Single mutations in a minibinder designed against bacteriohemerythrin

The target is bacteriohemerythrin from Desulfocapsaceae, possibly one domain of the full protein: MDLIKWRGSYETGIRSMDTQHQKLIELINKLYKVLREQEPSSSIEGVLLEMTTYADEHLQIEEGLLTTNGYPDLANHIAIHQTYRDRLTALTEESARKSATAAQDTYAFLRQWWMEHIVTEDKKYGEFLKSKGVE

The starting design is a minibinder of 80 residues: MSERERERLRRQIEIAREIYRRSMHRRMLFRLKIMLIFGGVSEEARRELIEFFERMAEEDPEAFERAFIILMRAMAAASQ

Predicted complex (target, then binder):
């Protein structure tokens, strides 16, 4: 399974969001690397903390931007983000219980969720914000 | 922009702000849950603390918000 390469088709067209999405992909790739190299659990936990901290900050910035601009589909977008938070909490609890598959399950979830979210839901707000003149 | 379009935009922003505000306590609870797990707090202690904060958010939202800020500051200071 390969590292995710940033592609133009992932762009929302909103510079700050595209920069932050590139950082998210970088962190997902970093998690893949520590798992592939079978690094110690402390290294894997460090990358998970880094990823979850950055992701949550990104979601707050994104939700704030959409709120300020009156994004009509904000309720649905926030609900989708809450689903992410709930699933990540459950996976993090499994990791704390030292489940044998918890780290791999978390990586698989993060990879799938972020890539789907970026290319579907986040592109929708990019079109909306661009129509408002946001760059 | 016409007067009608300005009013519609303002109304959309007001609705968005309300939606964002209503989700605040769930976002705060999420942050608390994650910080407790990575902080190594036992599963039993985490469960009890989260239940306490959940009740507080329901019964006294302002106390919840103050307690959350205090706890998050304390946890951040302890991790340095």
């Amino acid at each position: 399974m390969d590292l995710i390469k940033w592609r133009g088709s992932y762009e929302t067209g909103i510079r700050s969001m595209d920069t932050q999405h590139q950082k998210l992909i970088e962190l997902i790739n970093k998690l893949y690397k520590v798992l592939r190299e079978q690094e110690p659990s402390s290294s894997i936990e460090g990358v998970l903390l880094e990823m979850t901290t950055y992701a949550d900050e990104h979601l707050q910035i994104e939700e704030g931007l959409l709120t300020t601009n009156g994004y009509p589909d904000l309720a649905n977008h926030i609900a989708i983000h809450q689903t992410y938070r709930d699933r990540l909490t459950a996976l993090t609890e499994e990791s704390a219980r030292k489940s044998a598959t918890a780290a791999q399950d978390t990586y698989a979830f993060l990879r799938q969720w972020w890539m789907e979210h970026i290319v579907t839901e986040d592109k929708k707000y990019g079109e909306f914000l661009k129509s408002k003149g946001v760059e | 922009m016409s007067e009608r379009e300005r009013e519609r935009l303002r109304r959309q922003i007001e609705i968005a702000r309300e939606i964002y505000r209503r989700s605040m306590h769930r976002r705060m609870l999420f942050r608390l849950k994650i910080m407790l797990i990575f902080g190594g707090v036992s599963e039993e202690a985490r469960r009890e603390l989260i239940e306490f904060f959940e009740r507080m958010a329901e019964e006294d939202p302002e106390a919840f918000e103050r307690a959350f800020i205090i706890l998050m500051r304390a946890m951040a200071a302890a991790s340095q």

The site is a helical face of the target. It includes hydrophobic residues (L48, L49, L74, I78, L88), threonines (T52, T67, T89, T92), acidic residues (D56, E57, E63, E93) and the basic R85. The starting design lays its first helix along this face, from binder A16 beside target T67 to binder F38 beside target L48 and L49, while E43 and R46 of its second helix reach target R97 and E93. Every structure and outcome described here is computed, and none rests on a binding measurement. Each step makes one mutation in the binder and is compared with the running best, initially the starting design.

Step 1 is Y20->K, which comes out far behind in the prediction. The tyrosine, in the first helix, rests against target E63 and T67, whereas the lysine variant cannot be placed on the target with any certainty. A positive charge might seem well suited to a neighboring glutamate, but a thin, flexible chain probably cannot replace the broad surface of the ring. The starting design is retained.

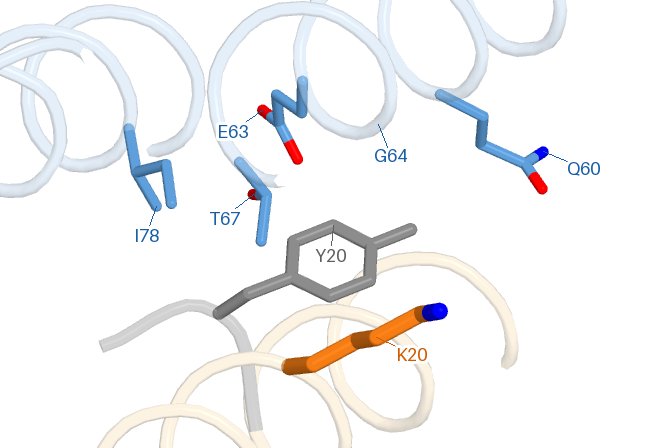
Y20->K near target Q60, E63, G64, T67 and I78, with the old side chain in gray, the new one in orange and target residues in blue. Dashes in these pictures mark polar contacts in a single prediction; the text follows the consensus of the predictions, so the two can differ.

In step 2, E43->L underperforms by a wide margin in silico. This glutamate of the second helix forms a salt bridge with target R97, although it also lies near the like charge of target E93. Leucine makes no lasting contact with the target, and a new contact between binder Y20 and target I78 does not compensate. The lost salt bridge plausibly matters more than the relieved repulsion, and E43 stays.

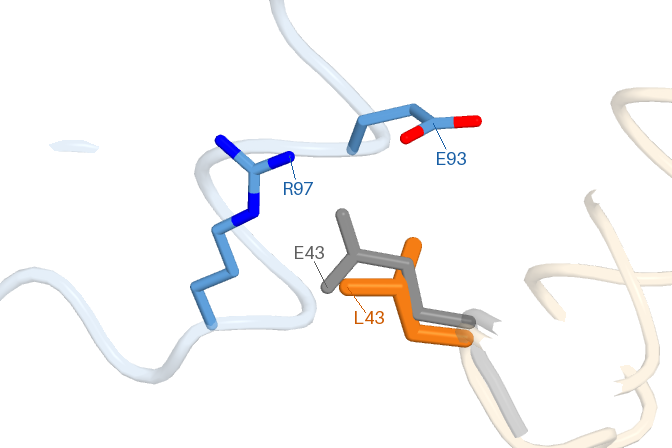
E43->L with target E93 and R97.

With F38->N in step 3, the modelled interface improves. Phenylalanine, at the far end of the first helix, lies against target L48, L49 and T92, while asparagine only grazes T92. Contacts shift along the rest of the helix: binder S23 gains a hydrogen bond to target E63 and a contact with I78, and binder R27 reaches target Q60. Meanwhile, binder A16 and R17 draw away from target T67, and binder F30 from target D56. Giving up hydrophobic contact is usually costly, so the ring may have been keeping the helix from a better seat. This variant becomes the running best.

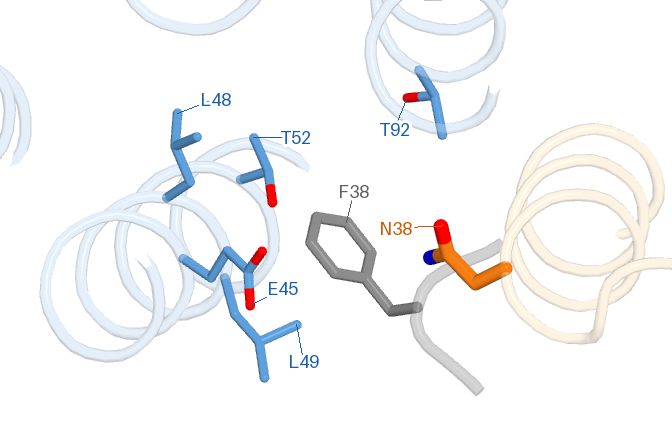
F38->N with target E45, L48, L49, T52 and T92.

Step 4, R27->L, is predicted to be very harmful. The arginine sits midway along the interface, touching target Q60 and R85 and forming a salt bridge with target E63, though close to the positive charge of R85. With leucine, no reliable bound arrangement emerges. A branched hydrophobic side chain seems a poor match for these polar neighbors, taking up room while pairing with none of them. The mutation is discarded.

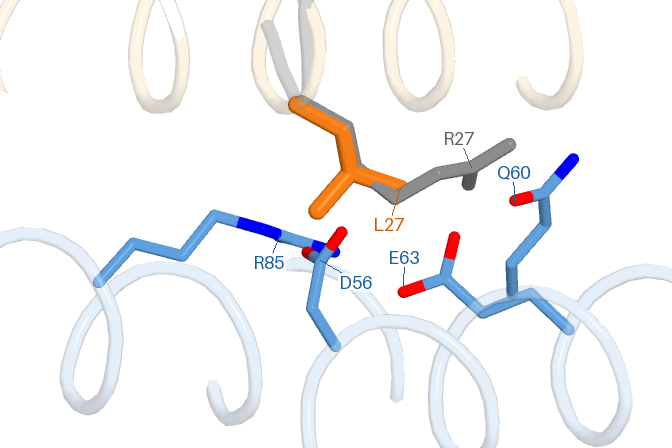
R27->L, with the variant overlaid on the earlier design's pose, beside target D56, Q60, E63 and R85.

In step 5, the modelled interface deteriorates sharply with R46->L. Arginine reaches from the second helix to form a salt bridge with target E93, which leucine merely brushes. Binder E43 pairs with target R97 in this variant, yet that does not rescue it. As in step 2, replacing a charged side chain with leucine at this edge costs a complementary partner, which likely explains the result. R46 is kept.

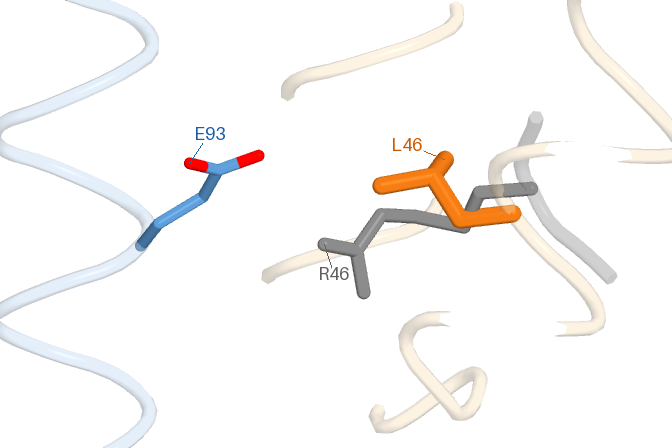
R46->L with target E93.

R27->H, in step 6, comes out behind in the prediction. Histidine lies against target D56 and Q60 and makes a hydrogen bond to Q60, but gives up the arginine's salt bridge with target E63 and its contact with R85. Its polarity may explain why it fares less badly than leucine, while its rigid ring may be harder to accommodate than the flexible arginine. The design from step 3 remains the running best.

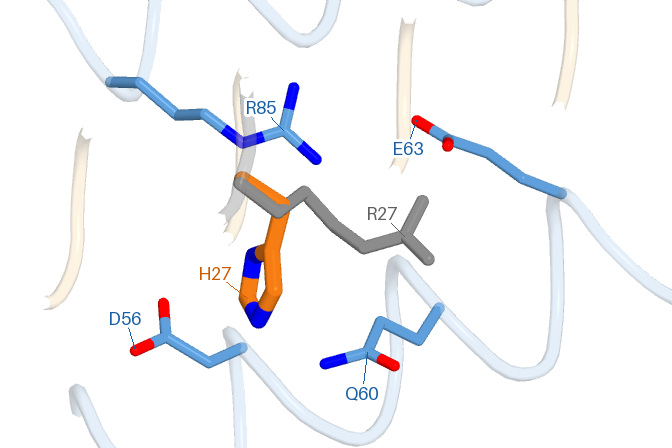
R27->H with target D56, Q60, E63 and R85.

Step 7 introduces R27->G, which outperforms the running best in silico. Glycine has only glancing contact with target D56 and R85, so both the salt bridge with target E63 and the close approach to a like charge disappear. Elsewhere, binder Y20 gains a hydrogen bond to the backbone of target Q60. Charge relief alone is an unlikely explanation, since leucine and histidine also remove the charge. More probably, having no side chain here lets the helix settle against the target, enough to offset glycine's usual cost to helix stability. G27 is carried forward.

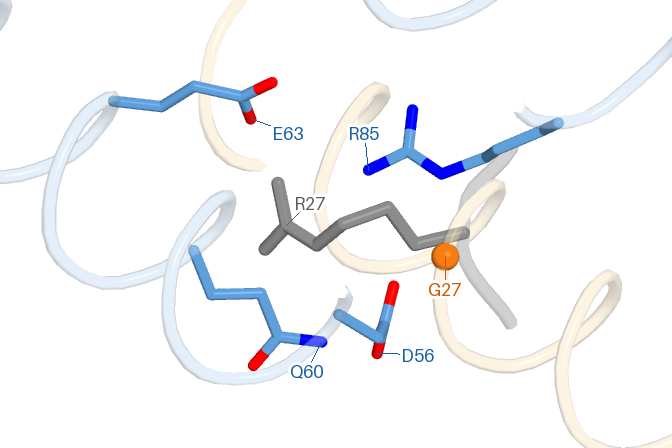
R27->G with target D56, Q60, E63 and R85.

In step 8, G27->T is predicted to be harmful. Where glycine leaves room, threonine touches target Q60 and forms a hydrogen bond with target R85. Binder R31 also gains a hydrogen bond to target Q60 and binder I34 a contact with target T89, but the bond from binder Y20 to the target backbone is lost. The added contacts bring no net benefit, which supports the idea that even a small branched side chain disturbs the seating of the helix. Glycine stays.

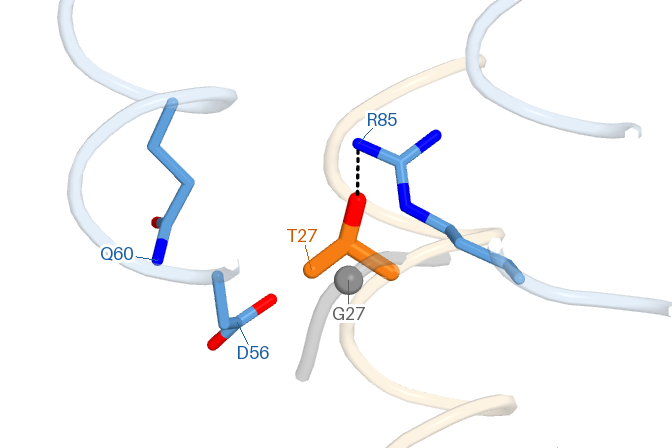
G27->T with target D56, Q60 and R85.

Y20->F, in step 9, leaves the prediction essentially unchanged. Phenylalanine covers target E63, G64 and T67 just as tyrosine does, but has no hydroxyl to bond with the backbone of target Q60. The ring therefore appears to supply most of this position's value. That hydrogen bond, gained in step 7 and lost in step 8, may be more a sign of how the helix sits than a cause of those outcomes. The running best keeps Y20.

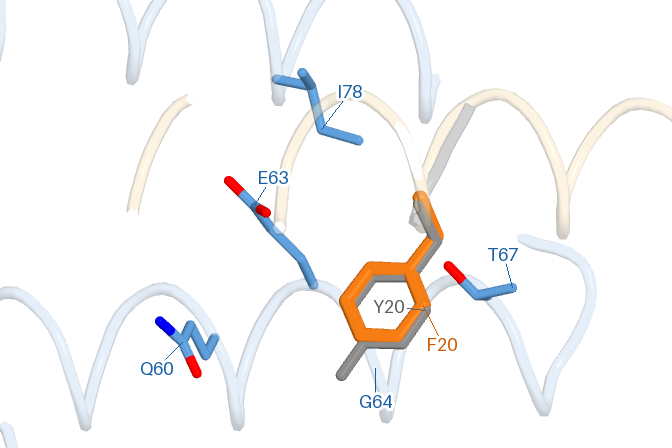
Y20->F with target Q60, E63, G64, T67 and I78.

Step 10 is R31->E, and it underperforms badly in silico. The arginine, one helical turn beyond binder G27, rests on target D56. After the charge reversal, the binder no longer finds a convincing position on the target. Repulsion is the likely cause, because a glutamate here would face target D56 with E57 next to it. The mutation is not adopted.

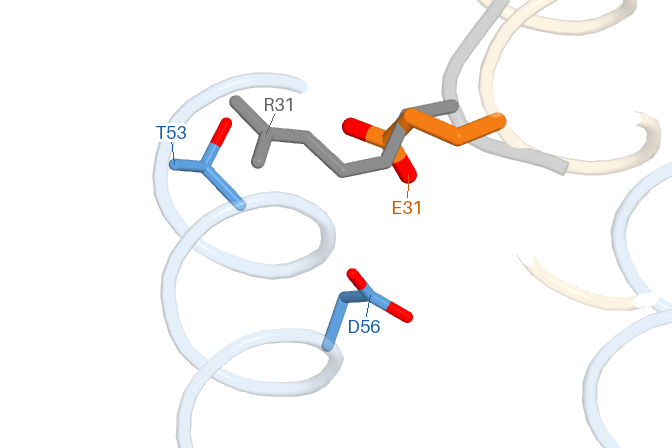
R31->E, with the variant overlaid on the earlier design's pose, beside target T53 and D56.

In step 11, R17->Y is predicted to be harmless, though no help. At this end of the interface the arginine only skims target T67, and tyrosine makes fuller contact with it. The contact is peripheral and presumably buries too little surface to matter. The design from step 7 continues as the running best.

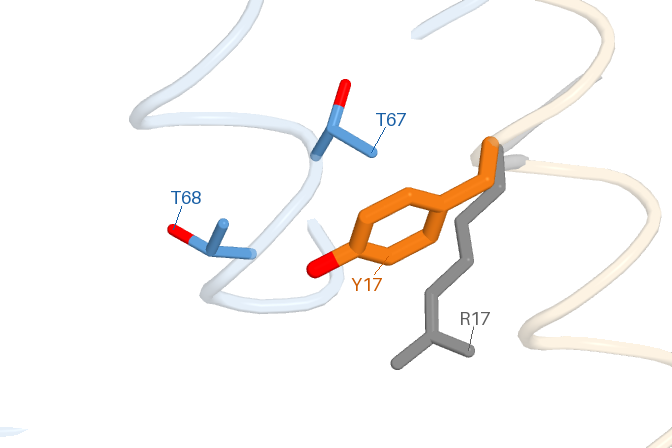
R17->Y with target T67 and T68.

N38->L comes out ahead in the prediction in step 12. Asparagine scarcely reaches target T92, whereas leucine nestles against target E45, L48, L49 and T92. Binder F30 also gains a contact with target T52, and binder R31 a salt bridge with target E57. Read together with step 3, this suggests that the patch does reward a hydrophobic side chain, provided its shape fits: leucine covers the same target leucines as the original phenylalanine with less bulk. This variant is the new running best.

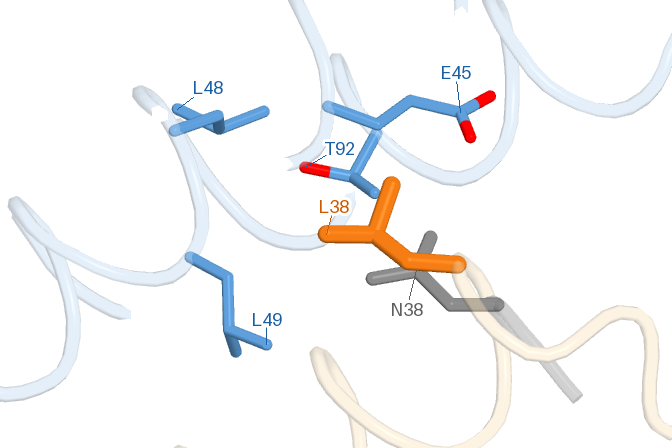
N38->L with target E45, L48, L49 and T92.

With Y20->R in step 13, the modelled interface deteriorates greatly. Arginine keeps the contact with target G64 and forms a hydrogen bond with target T68, but abandons the tyrosine's contacts with target Q60, E63 and T67. The surroundings rearrange as well. Binder I19 moves from target A75 to T67 and binder R26 pairs with target E63, while binder S23 loses target I78 and binder R31 loses its salt bridge with target E57. Since lysine also does poorly and phenylalanine is tolerated, the position appears to need a flat aromatic ring. Y20 is retained.

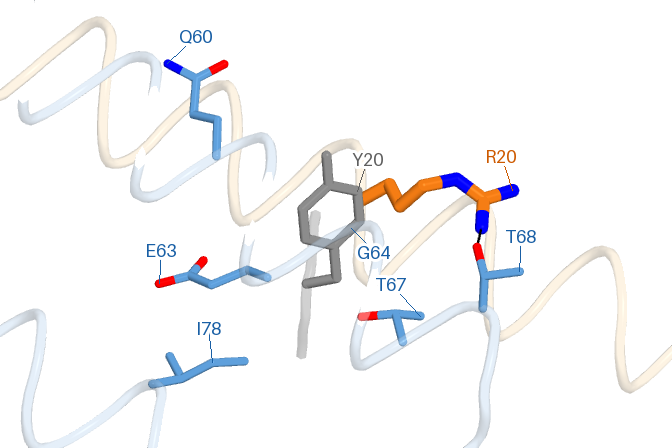
Y20->R with target Q60, E63, G64, T67, T68 and I78.

Step 14, F30->W, performs about the same in silico. Phenylalanine sits among target T52, Y84, R85 and L88. Tryptophan keeps these neighbors, extends to target D56, and forms hydrogen bonds with target T89 and the backbone of R85. Binder R31 gains a contact with target T52 and a salt bridge with D56, and binder I34 reaches target T89, while binder I19 loses target A75. The pocket seems to accept the larger ring, but the contacts do not explain why the additions bring no gain. F30 stays.

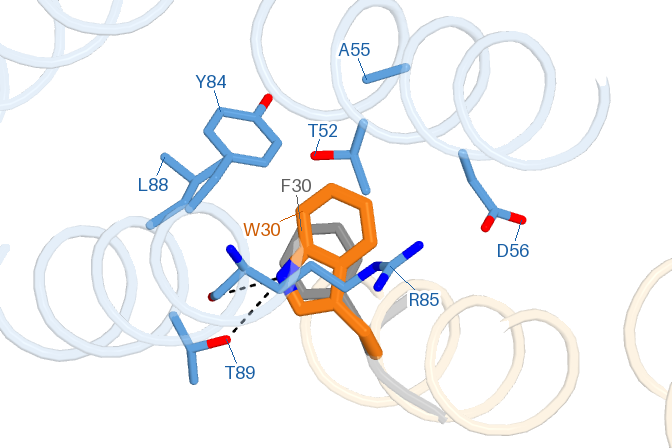
F30->W with target T52, D56, Y84, R85, L88 and T89.

In step 15, E51->S makes no appreciable difference to the prediction. The position lies in the second helix, and neither glutamate nor serine has a persistent contact with the target. A neutral result is consistent with a side chain outside the interface, and the running best is unchanged.

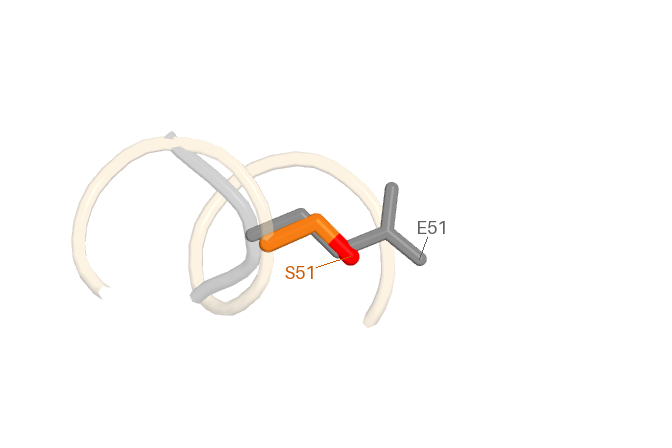
E51->S, with no target residue near enough to be drawn.

Q12->E, in step 16, is predicted to be harmless. This residue lies early in the first helix, and neither side chain engages the target. Unlike the glutamate at binder position 31, the new negative charge is probably too far from the target's acidic residues to be felt. It offers no advantage and is not carried forward.

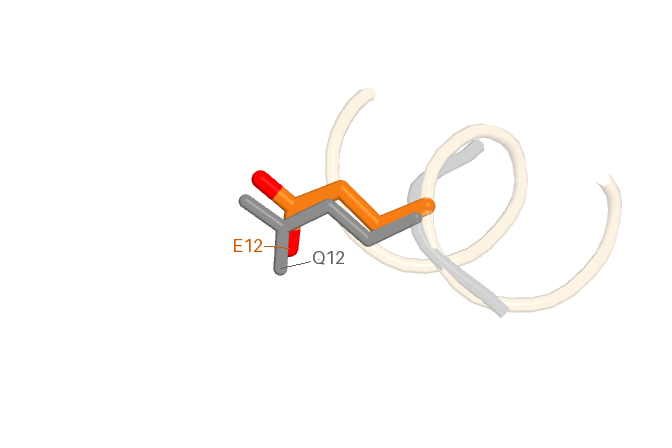
Q12->E, with no target residue near enough to be drawn.

The modelled interface holds level with K33->R in step 17. Lysine, in the first helix, makes only marginal contact with target T89, and arginine leans on it more fully. The exchange preserves the charge and adds a modest contact with no new salt bridge, which may be why it has so little effect. K33 is kept.

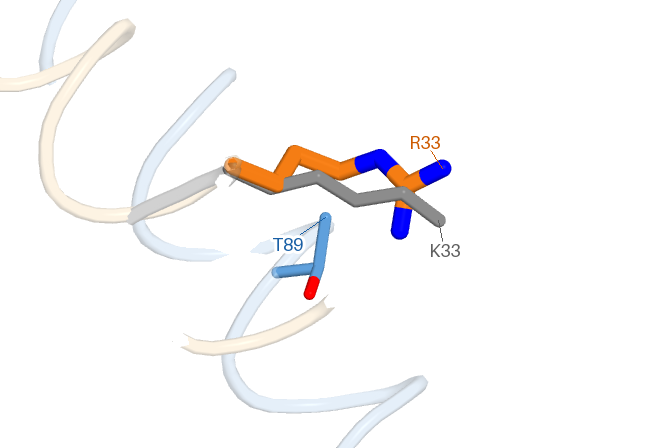
K33->R with target T89.

Step 18 is R31->L, which comes out even with the running best in the prediction. Arginine rests on target D56 and forms a salt bridge with target E57. Leucine loses the bridge but lies against target T52 and D56, so packing apparently can substitute for the charge pair. Alongside step 10, this suggests that avoiding a negative charge here matters more than supplying a positive one. R31 remains.

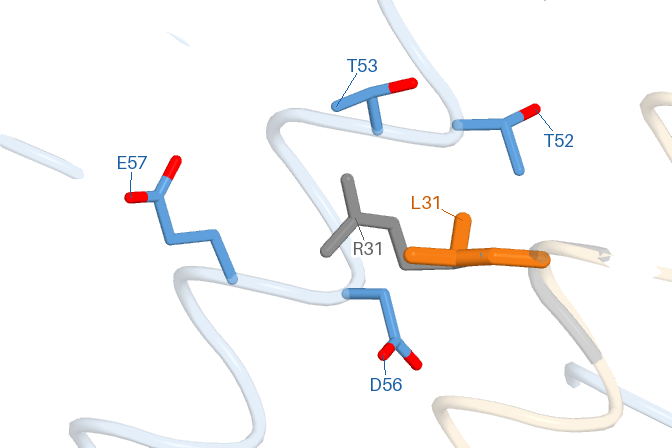
R31->L with target T52, T53, D56 and E57.

The best design overall is the one from step 12, which differs from the start by R27->G/F38->L. It comes out far ahead of the starting design in the prediction, and its interface is modelled with confidence.

Its sequence is: MSERERERLRRQIEIAREIYRRSMHRGMLFRLKIMLILGGVSEEARRELIEFFERMAEEDPEAFERAFIILMRAMAAASQ

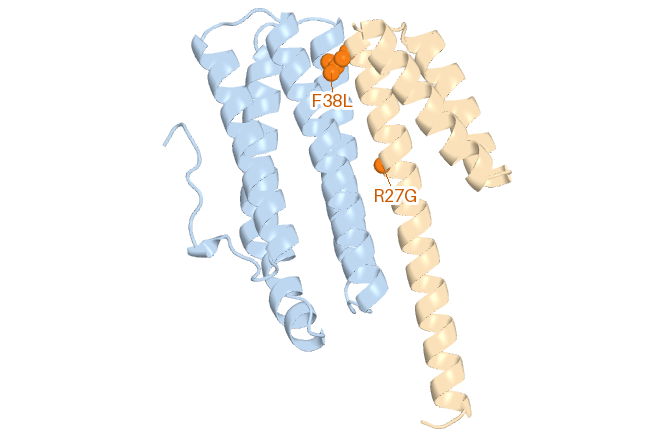
The whole final complex, with the target in pale blue, the binder in pale orange and the side chains that differ from the start as orange spheres.

The predictions favor a binder that lays one helix closely along this face. At one end, they favor an aromatic ring at binder position 20, tyrosine or phenylalanine, over target E63, G64 and T67. In the middle, they favor glycine at binder position 27 and accept phenylalanine or tryptophan at position 30, against target T52, Y84, R85 and L88. Binder position 31 can be arginine or leucine beside target D56. At the other end, leucine is preferred at binder position 38, on the patch around target L48, L49 and T92. Binder I19, S23, M24, I34 and I37 complete the modelled interface, though none is varied here. Binder E43 and R46 are best left charged, since leucine at either is predicted to be very harmful, even though neither is among the final design's main contacts.

The predictions disfavor lysine or arginine at binder position 20, glutamate at position 31, and added bulk at position 27, even when it brings a hydrogen bond. They are indifferent to the mutations tried at the peripheral binder positions 12, 17, 33 and 51. On this target, a side chain that lets the whole helix fit appears to count for more than one that simply adds contacts.